Scientist: Which surface of the target, a gammaproteobacterial HicB family antitoxin, does this nanobody cover? Here are the sequences.

Target: MNSNILKHKGQVGSIEHDLDRGLLYGKLLFINDLVTYEAENLRALEQEFRVSVDEYLADCAAMGIEPNKPFKGSFNIRIGRELHKKLALKAAGEGLGLNEAVQLAVERFVVGEERY

Starting binder: DVQLVESGGGLVQPGGSLRLSCAASGFTSSLYRMGWFRQAPGKEREFIGAINLKFGRVYYAISERGRFTISRDNSKNTLYLQMNSLRPEDTAVYYCAASTRPGGISSNPEYYDYWGQGTLVTVSS

The predicted pose of the binder on its target:
């Protein structure tokens, strides 16, 4: 379930709540800049999110900033000893390096689930 | 048109505190966001944080370490910056800024349409 994010024009944003003020809010994710939006209800939040994405992309174009720079394709994971051993043994049996095996597993998760 | 006037700067010893004020006047009902920036000699303006004027949410620069607090007076068009545990590297001209735009990169100076003249903070023994 990925019910806590918003998507528009390739951008992703969070949905968060401020119970003390009775508001919803969020920010654009996976960017190096700060772009926020706030609203009193979910319908309004979706509208503010879309405005925020449109303005972010326009600002990037005007300022010469490349959007969404933080993805490099490398990250650290912890999968526990037993799963690590099973993965290493399976990869070796299939003639794969560990990175190749992880990439295949990730591809299956991303393609097979299509959840956001 | 909107005018911003900062005040409260001055000389303070390391470890001290200052409270800066920014008074907004003119067509202030058009403002959506206000923020604080600072500029040390020879450096570019640095984002400190901003407030959404409609909903009152405050956002700080990622580099902010909790020594600065942004607040406002609900009955006045006045934004505050409370600075605690001041260090010599906090020496800078502090600027108040405002924008009418609901979206955009609020951590970037080009987002803001209105700027004050700045108030100097010097941290030195």
């Amino acid at each position: 379930m990925n019910s806590n994010i918003l998507k528009h024009k390739g951008q992703v944003g969070s949905i968060e709540h401020d119970l003390d003020r009775g508001l919803l809010y969020g920010k654009l994710l996976f960017i190096n800049d700060l772009v926020t939006y706030e609203a009193e209800n979910l319908r309004a939040l979706e509208q503010e999110f879309r405005v925020s994405v449109d303005e972010y992309l326009a600002d990037c174009a005007a300022m010469g900033i490349e959007p969404n720079k933080p993805f490099k394709g490398s990250f650290n994971i912890r999968i526990g000893r037993e799963l690590h051993k099973k993965l290493a043994l399976k990869a070796a049996g299939e003639g794969l390096g560990l990175n190749e095996a992880v990439q295949l597993a990730v591809e299956r998760f991303v393609v097979g689930e299509e959840r956001y | 048109d909107v005018q911003l006037v900062e005040s409260g700067g001055g000389l303070v010893q390391p470890g001290g505190s200052l409270r800066l004020s920014c008074a907004a006047s003119g067509f202030t009902s058009s403002l959506y966001r206000m923020g604080w920036f600072r500029q040390a000699p020879g450096k570019e303006r640095e984002f400190i944080g901003a407030i959404n004027l409609k909903f009152g949410r405050v956002y700080y620069a990622i580099s902010e370490r909790g020594r600065f607090t942004i607040s406002r007076d609900n009955s006045k068009n006045t934004l505050y910056l409370q600075m605690n545990s001041l260090r010599p590297e906090d020496t800078a001209v502090y600027y108040c800024a405002a924008s009418t735009r609901p979206g955009g990169i609020s951590s970037n100076p080009e987002y803001y349409d209105y700027w004050g003249q700045g108030t100097l903070v010097t941290v030195s023994s």

Colleague: It covers the target's strands around Leu23 and Glu38, the loop carrying Leu34, and an acidic helix bearing Glu55 and Asp59. Every verdict on binding comes from a predicted score for the interface, and the structures too are computed, not measured. Numbering runs sequentially along each chain, without an antibody scheme.

Scientist: Each round edits the working design, the best so far. What does G104S do in the binder's CDR3?

Colleague: Gly104 only grazes the target's Leu34, Val35 and helix. The variant is expected to be a weaker binder. Serine hydrogen-bonds to target Ser52 and the Thr36 backbone, but binder Arg33, Ile105 and Ser106 each lose a hydrogen bond. Making room for a side chain probably shifts the loop.

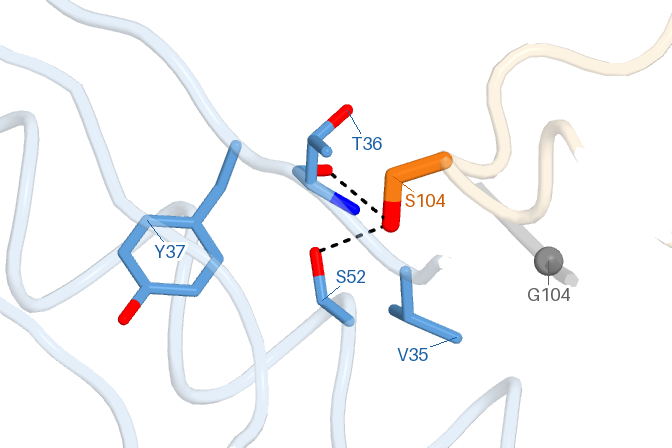
G104S near target Val35, Thr36, Tyr37 and Ser52, with the old binder overlaid on the new pose, the old side chain gray, the new one orange and target residues blue. Each close-up shows one of several predicted models, with close polar atoms joined by dashes; some don't hold up in repeat predictions, and the text doesn't count them.

Scientist: What about S107Y, further along CDR3?

Colleague: Ser107 rests against target Leu34 and hydrogen-bonds to its backbone. Tyrosine is far inferior by the score. No reliable pose emerges, so it is only an inference that the ring is too bulky here.

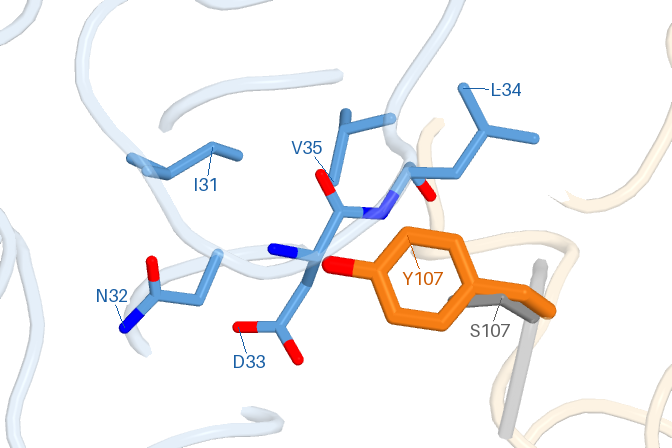
S107Y overlaid on the earlier pose, beside target residues Ile31 through Val35.

Scientist: And F55G, in CDR2?

Colleague: Phe55 lies across target Leu23, Glu38 and Ala39. With glycine, a much weaker binder is expected. The complex cannot be modelled with confidence, but removing the ring plausibly uncovers the hydrophobic Leu23.

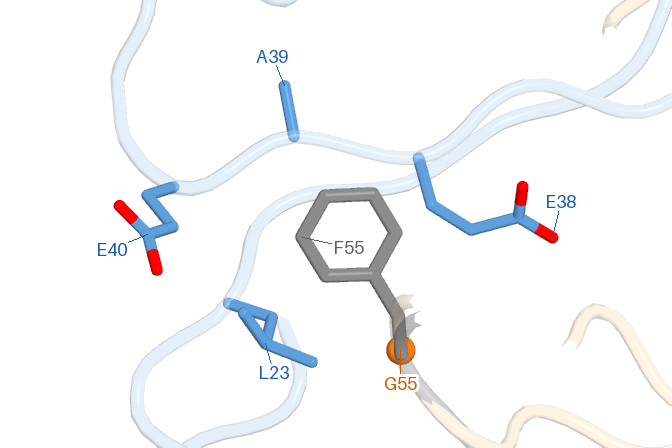
F55G overlaid on the earlier pose, with target Leu23, Glu38, Ala39 and Glu40.

Scientist: How does G103S fare in CDR3?

Colleague: Gly103 hardly reaches Ser52 and Glu55 on the target helix. This variant is superior by the score and becomes the working design. Serine settles against target Ser52, perhaps filling a small gap. Binder Arg33 also gains a salt bridge to target Glu38, while binder Arg57 moves its packing from Glu38 to Leu23.

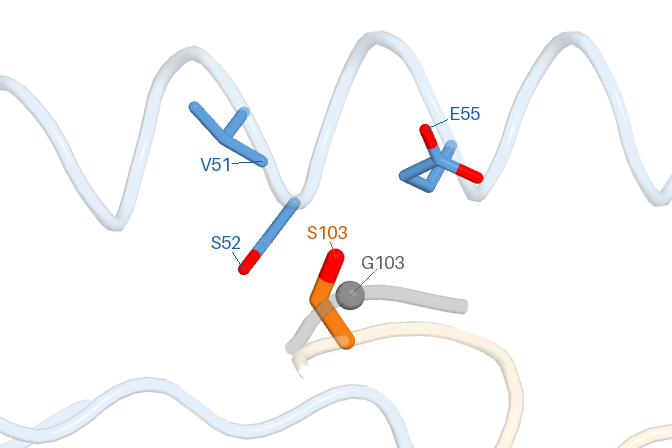
G103S beside target Val51, Ser52 and Glu55.

Scientist: What happens with S107M?

Colleague: Ser107 still touches target Leu34 and bonds to its backbone. The methionine version is expected to be a far weaker binder. It contacts target Asp33 and Leu34 but has no hydroxyl for that bond, and its length may hold the loop away.

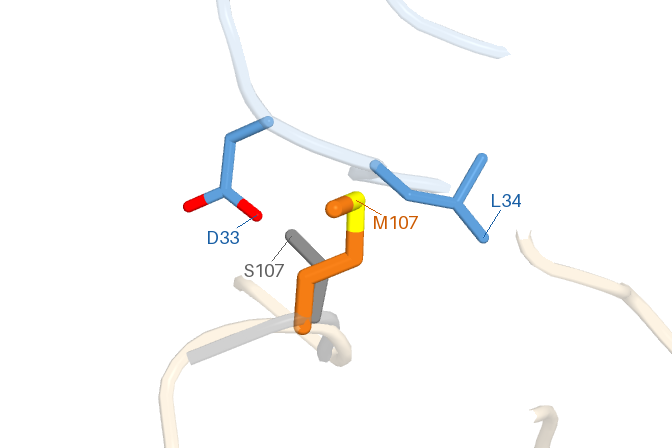
S107M beside target Asp33 and Leu34.

Scientist: And F55G on this working design?

Colleague: Here Phe55 covers target Leu23, Glu38, Ala39 and Glu40, and its backbone hydrogen-bonds to target Arg21. The result is greatly inferior by the score, again without a trustworthy pose. Apparently binder Ser103 cannot make up for the missing side chain.

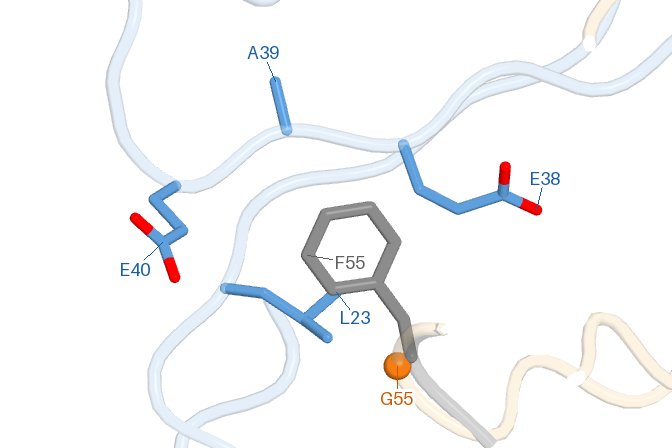
F55G superimposed on the working design's pose, near target Leu23, Glu38, Ala39 and Glu40.

Scientist: What does F55K give?

Colleague: It replaces the same ring, over target Leu23 and Glu38 through Glu40. Expect a much weaker binder. Lysine might seem suited to those glutamates, but the prediction settles on no dependable arrangement. A flexible, charged side chain is probably poor cover for Leu23.

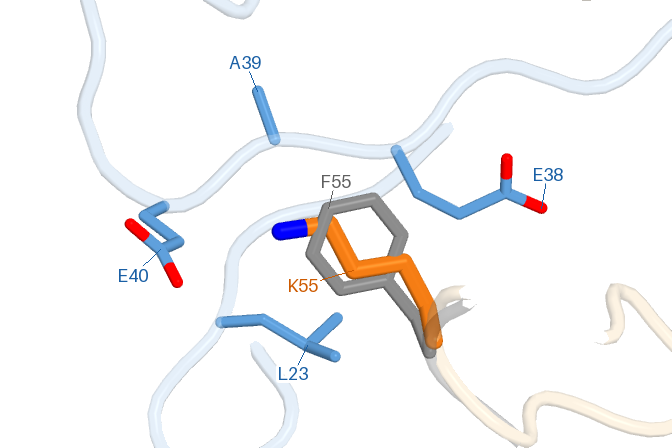
F55K overlaid on the earlier pose, with target Leu23, Glu38, Ala39 and Glu40.

Scientist: What about R33N, in CDR1?

Colleague: Arg33 hydrogen-bonds to target Thr36 and forms a salt bridge with Glu38. The edited design is expected to be a stronger binder, so R33N is carried forward. Asparagine makes no lasting target contact, but binder Ile105 gains packing against target Leu34 and a backbone-to-backbone hydrogen bond with Thr36. Binder Arg57 shifts back from target Leu23 to Glu38. There are losses too: binder Asn52's bond to Glu38 and binder Arg101's salt bridge to target Glu55. The shorter residue may let CDR3 lie better along the target strand.

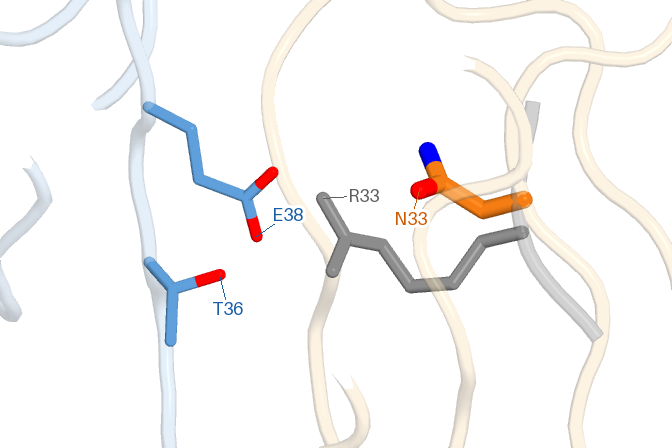
R33N with target Thr36 and Glu38.

Scientist: How does E110Y turn out, in CDR3?

Colleague: Glu110 just brushes Asp59 and Met63 on the target helix. By the score, tyrosine is superior, and it joins the working design. Its ring lies against target Asp59, Ala62 and Met63. Binder Asn52 regains its bond to target Glu38, while binder Arg57 stops packing there. The likely benefit is covering a nonpolar patch while removing a negative charge beside an aspartate.

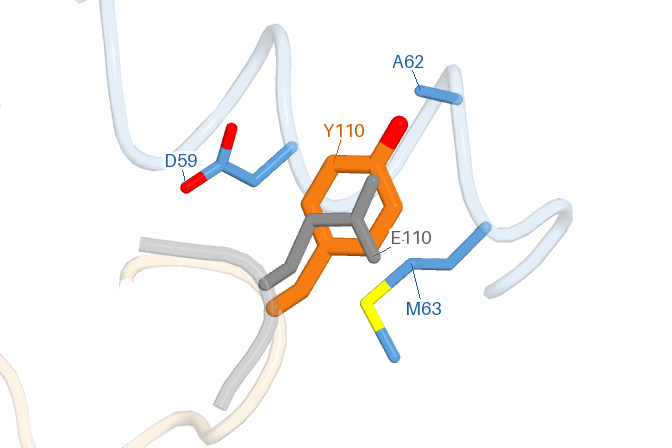
E110Y beside target Asp59, Ala62 and Met63.

Scientist: And S107H?

Colleague: Ser107 now sits against target Leu34 and bonds to its backbone through both hydroxyl and main chain. Histidine is far inferior by the score. It touches target Asp33 and Leu34 and keeps a side-chain hydrogen bond, but the main-chain pairing disappears, as does binder Ile105's packing against Leu34. That suggests hydrogen bonding is not enough without small size.

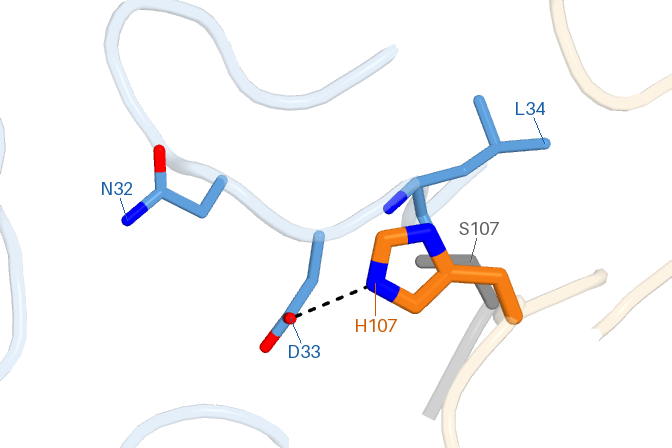
S107H near target Asn32, Asp33 and Leu34.

Scientist: What comes of F55Y?

Colleague: Phe55 spans target Leu23 and Glu38 through Glu40, with its backbone bonded to Arg21. The two designs are about level by the score, so phenylalanine stays. Tyrosine retains all those contacts except Ala39, and its similar ring presumably does the same job.

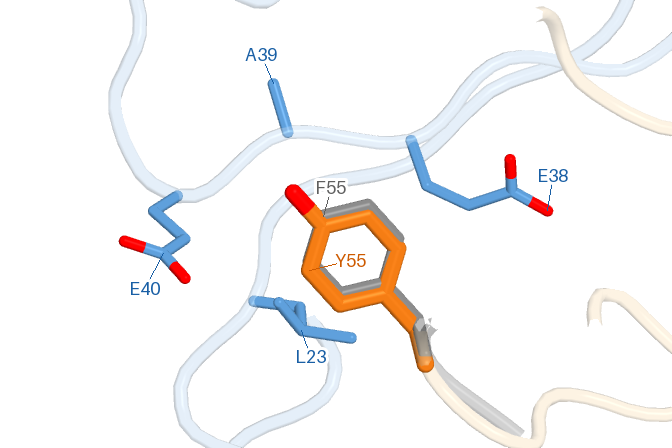
F55Y with target Leu23, Glu38, Ala39 and Glu40.

Scientist: What about R57I, also in CDR2?

Colleague: Arg57 forms a salt bridge with target Asp18, touches and hydrogen-bonds to Tyr25, and lies against the like-charged Arg21. Predicted binding is about the same, and the edit is not kept. Isoleucine contacts target Arg21 and Glu38. Binder Tyr59 reaches target Leu34, and binder Arg101 recovers its bridge to target Glu55. Those gains and the relief from repulsion may offset the lost polar contacts.

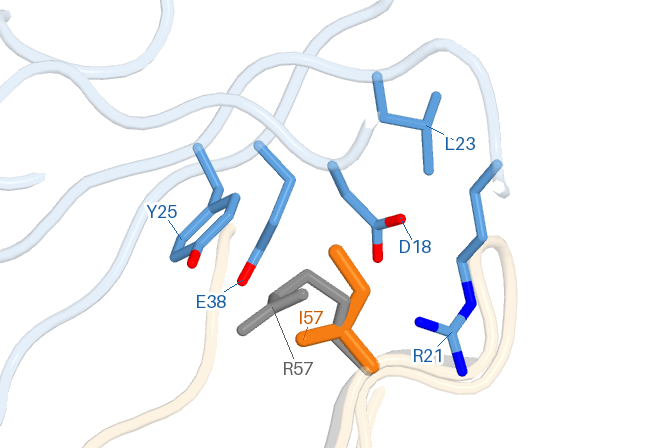
R57I among target Asp18, Arg21, Leu23, Tyr25 and Glu38.

Scientist: And Y59H, in the same loop?

Colleague: Tyr59 leans on target Thr36 and Glu38, hydrogen-bonding to the latter. This round's variant is expected to be a weaker binder. Histidine keeps the bond and the Thr36 contact but packs against target Tyr25 instead of Glu38, while binder Arg57 adds packing against target Asp18 and Glu38. The smaller ring may cover the strand less well, though the contacts give no clear explanation.

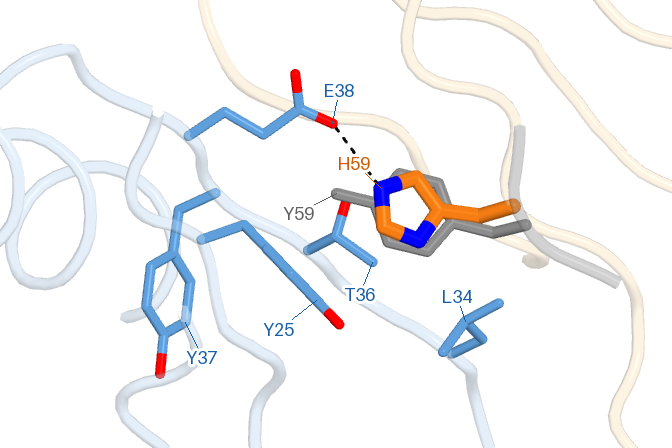
Y59H near target Tyr25, Leu34, Thr36, Tyr37 and Glu38.

Scientist: How does I105Q fare in CDR3?

Colleague: Ile105 nestles against target Leu34 and Thr36, with its backbone hydrogen-bonded to Thr36. Glutamine is inferior by the score, and by a wide margin. The backbone bonds survive but the packing goes, which suggests that the branched, nonpolar side chain matters in itself.

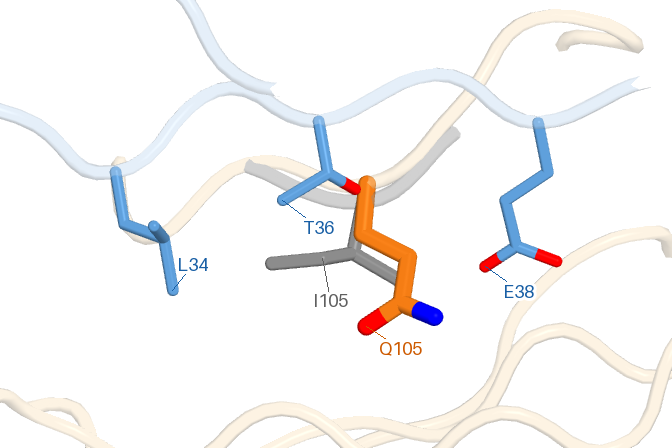
I105Q with target Leu34, Thr36 and Glu38.

Scientist: What does S107R do?

Colleague: Ser107 holds target Leu34 through packing and hydrogen bonds to its backbone. With arginine, the design is expected to be a far weaker binder. It touches target Asp33 and Leu34, trading the Leu34 bonds for a backbone bond to Asp33. Binder Gly104 and Tyr111 gain contacts, but binder Ile105 loses its packing and Tyr110 leaves target Ala62. The extra bulk seems to displace much of CDR3.

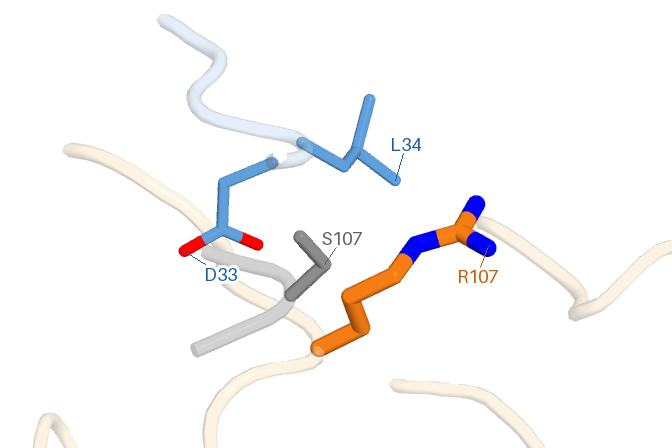
S107R beside target Asp33 and Leu34.

Scientist: And F55V?

Colleague: Phe55 has its ring on target Leu23 and Glu38 through Glu40, plus the backbone bond to Arg21. Valine is roughly equal by the score, leaving the working design unchanged. It keeps only the Arg21 bond and the Leu23 contact. Taken with glycine, lysine and tyrosine, this suggests that hydrophobic cover for Leu23 matters more than an aromatic ring.

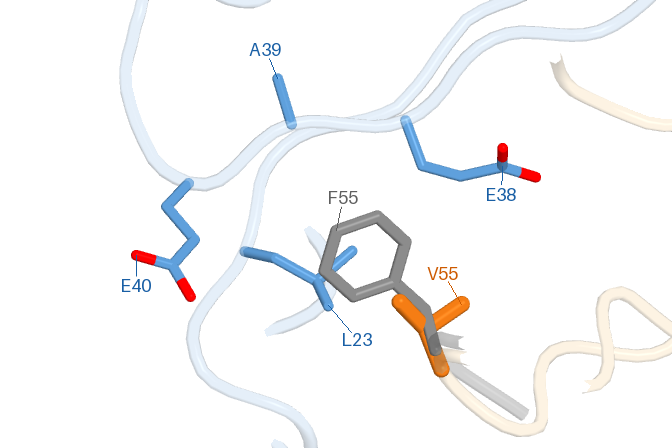
F55V with target Leu23, Glu38, Ala39 and Glu40.

Scientist: What happens with S103N?

Colleague: In the working design, Ser103 hydrogen-bonds to target Glu55. The variant is expected to bind about equally well, and serine is retained. Asparagine keeps that bond, adds another to target Ser52 and touches Val51. The extra contacts may only repay the cost of ordering and desolvating a larger polar group.

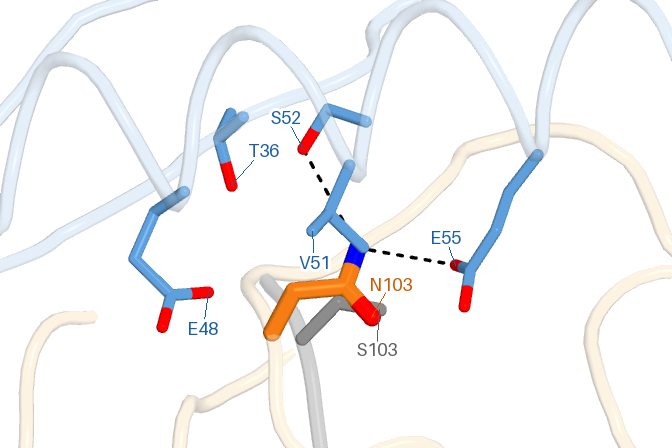
S103N near target Thr36, Glu48, Val51, Ser52 and Glu55.

Scientist: What about I105W?

Colleague: Ile105 fits against target Leu34 and Thr36 and pairs with the Thr36 backbone. Tryptophan comes out far inferior by the score. It lies instead against target Asp33, Val35, Tyr56, Cys60 and Ile65, and the Thr36 bonds vanish, along with binder Ser107's main-chain pairing to Leu34. Binder Ser103 changes partners on the helix, and binder Arg101 regains target Glu55. The large ring probably pulls CDR3 out of register.

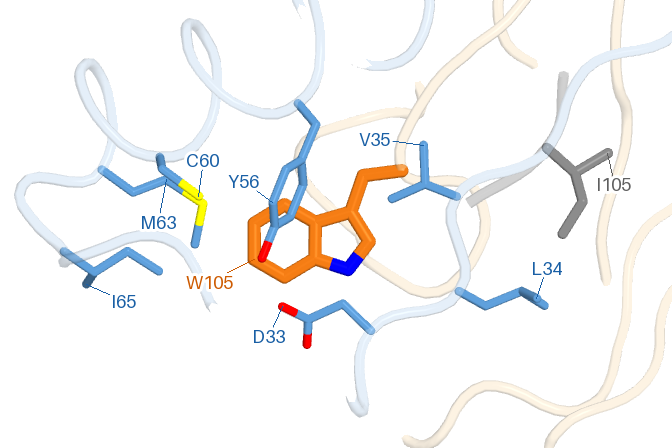
I105W with the old binder overlaid on the new pose, near target Asp33, Val35, Tyr56, Cys60 and Ile65.

Scientist: Which design is best overall?

Colleague: The one carrying G103S, R33N and E110Y. It is expected to be a much stronger binder than the start, and its interface is predicted with confidence.

Its sequence: DVQLVESGGGLVQPGGSLRLSCAASGFTSSLYNMGWFRQAPGKEREFIGAINLKFGRVYYAISERGRFTISRDNSKNTLYLQMNSLRPEDTAVYYCAASTRPSGISSNPYYYDYWGQGTLVTVSS

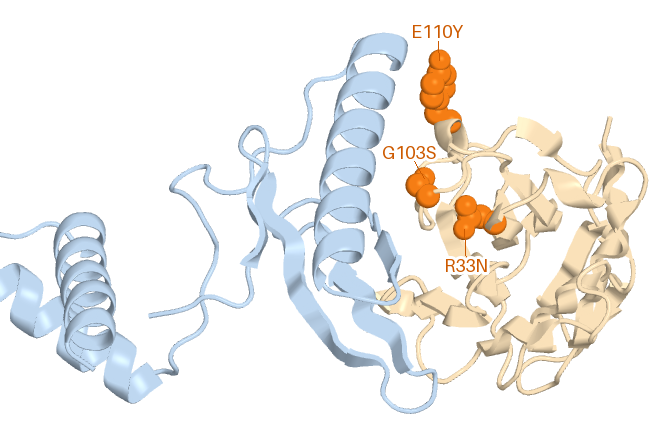
The whole final complex, with the target pale blue, the binder pale orange and the side chains that differ from the start as orange spheres.

Scientist: So what does this target want from a binder?

Colleague: The predictions favor a CDR3 that pairs backbone to backbone with target Leu34 and Thr36, using a small serine at binder position 107 and a compact, hydrophobic isoleucine at 105. Glycine was preferred to serine at 104. Facing the target helix, they favor a modest polar residue at 103, serine or asparagine, and tyrosine over glutamate at 110. At binder position 33, asparagine is preferred to arginine despite making no steady contact.

In CDR2, they favor hydrophobic cover for target Leu23 from binder position 55, whether phenylalanine, tyrosine or valine, and tyrosine over histidine at 59, while 57 accepts arginine or isoleucine. They argue against bulk at 107, glutamine or tryptophan at 105, and glycine or lysine at 55. New contacts appear to be a poor trade when they cost CDR3 its backbone pairing.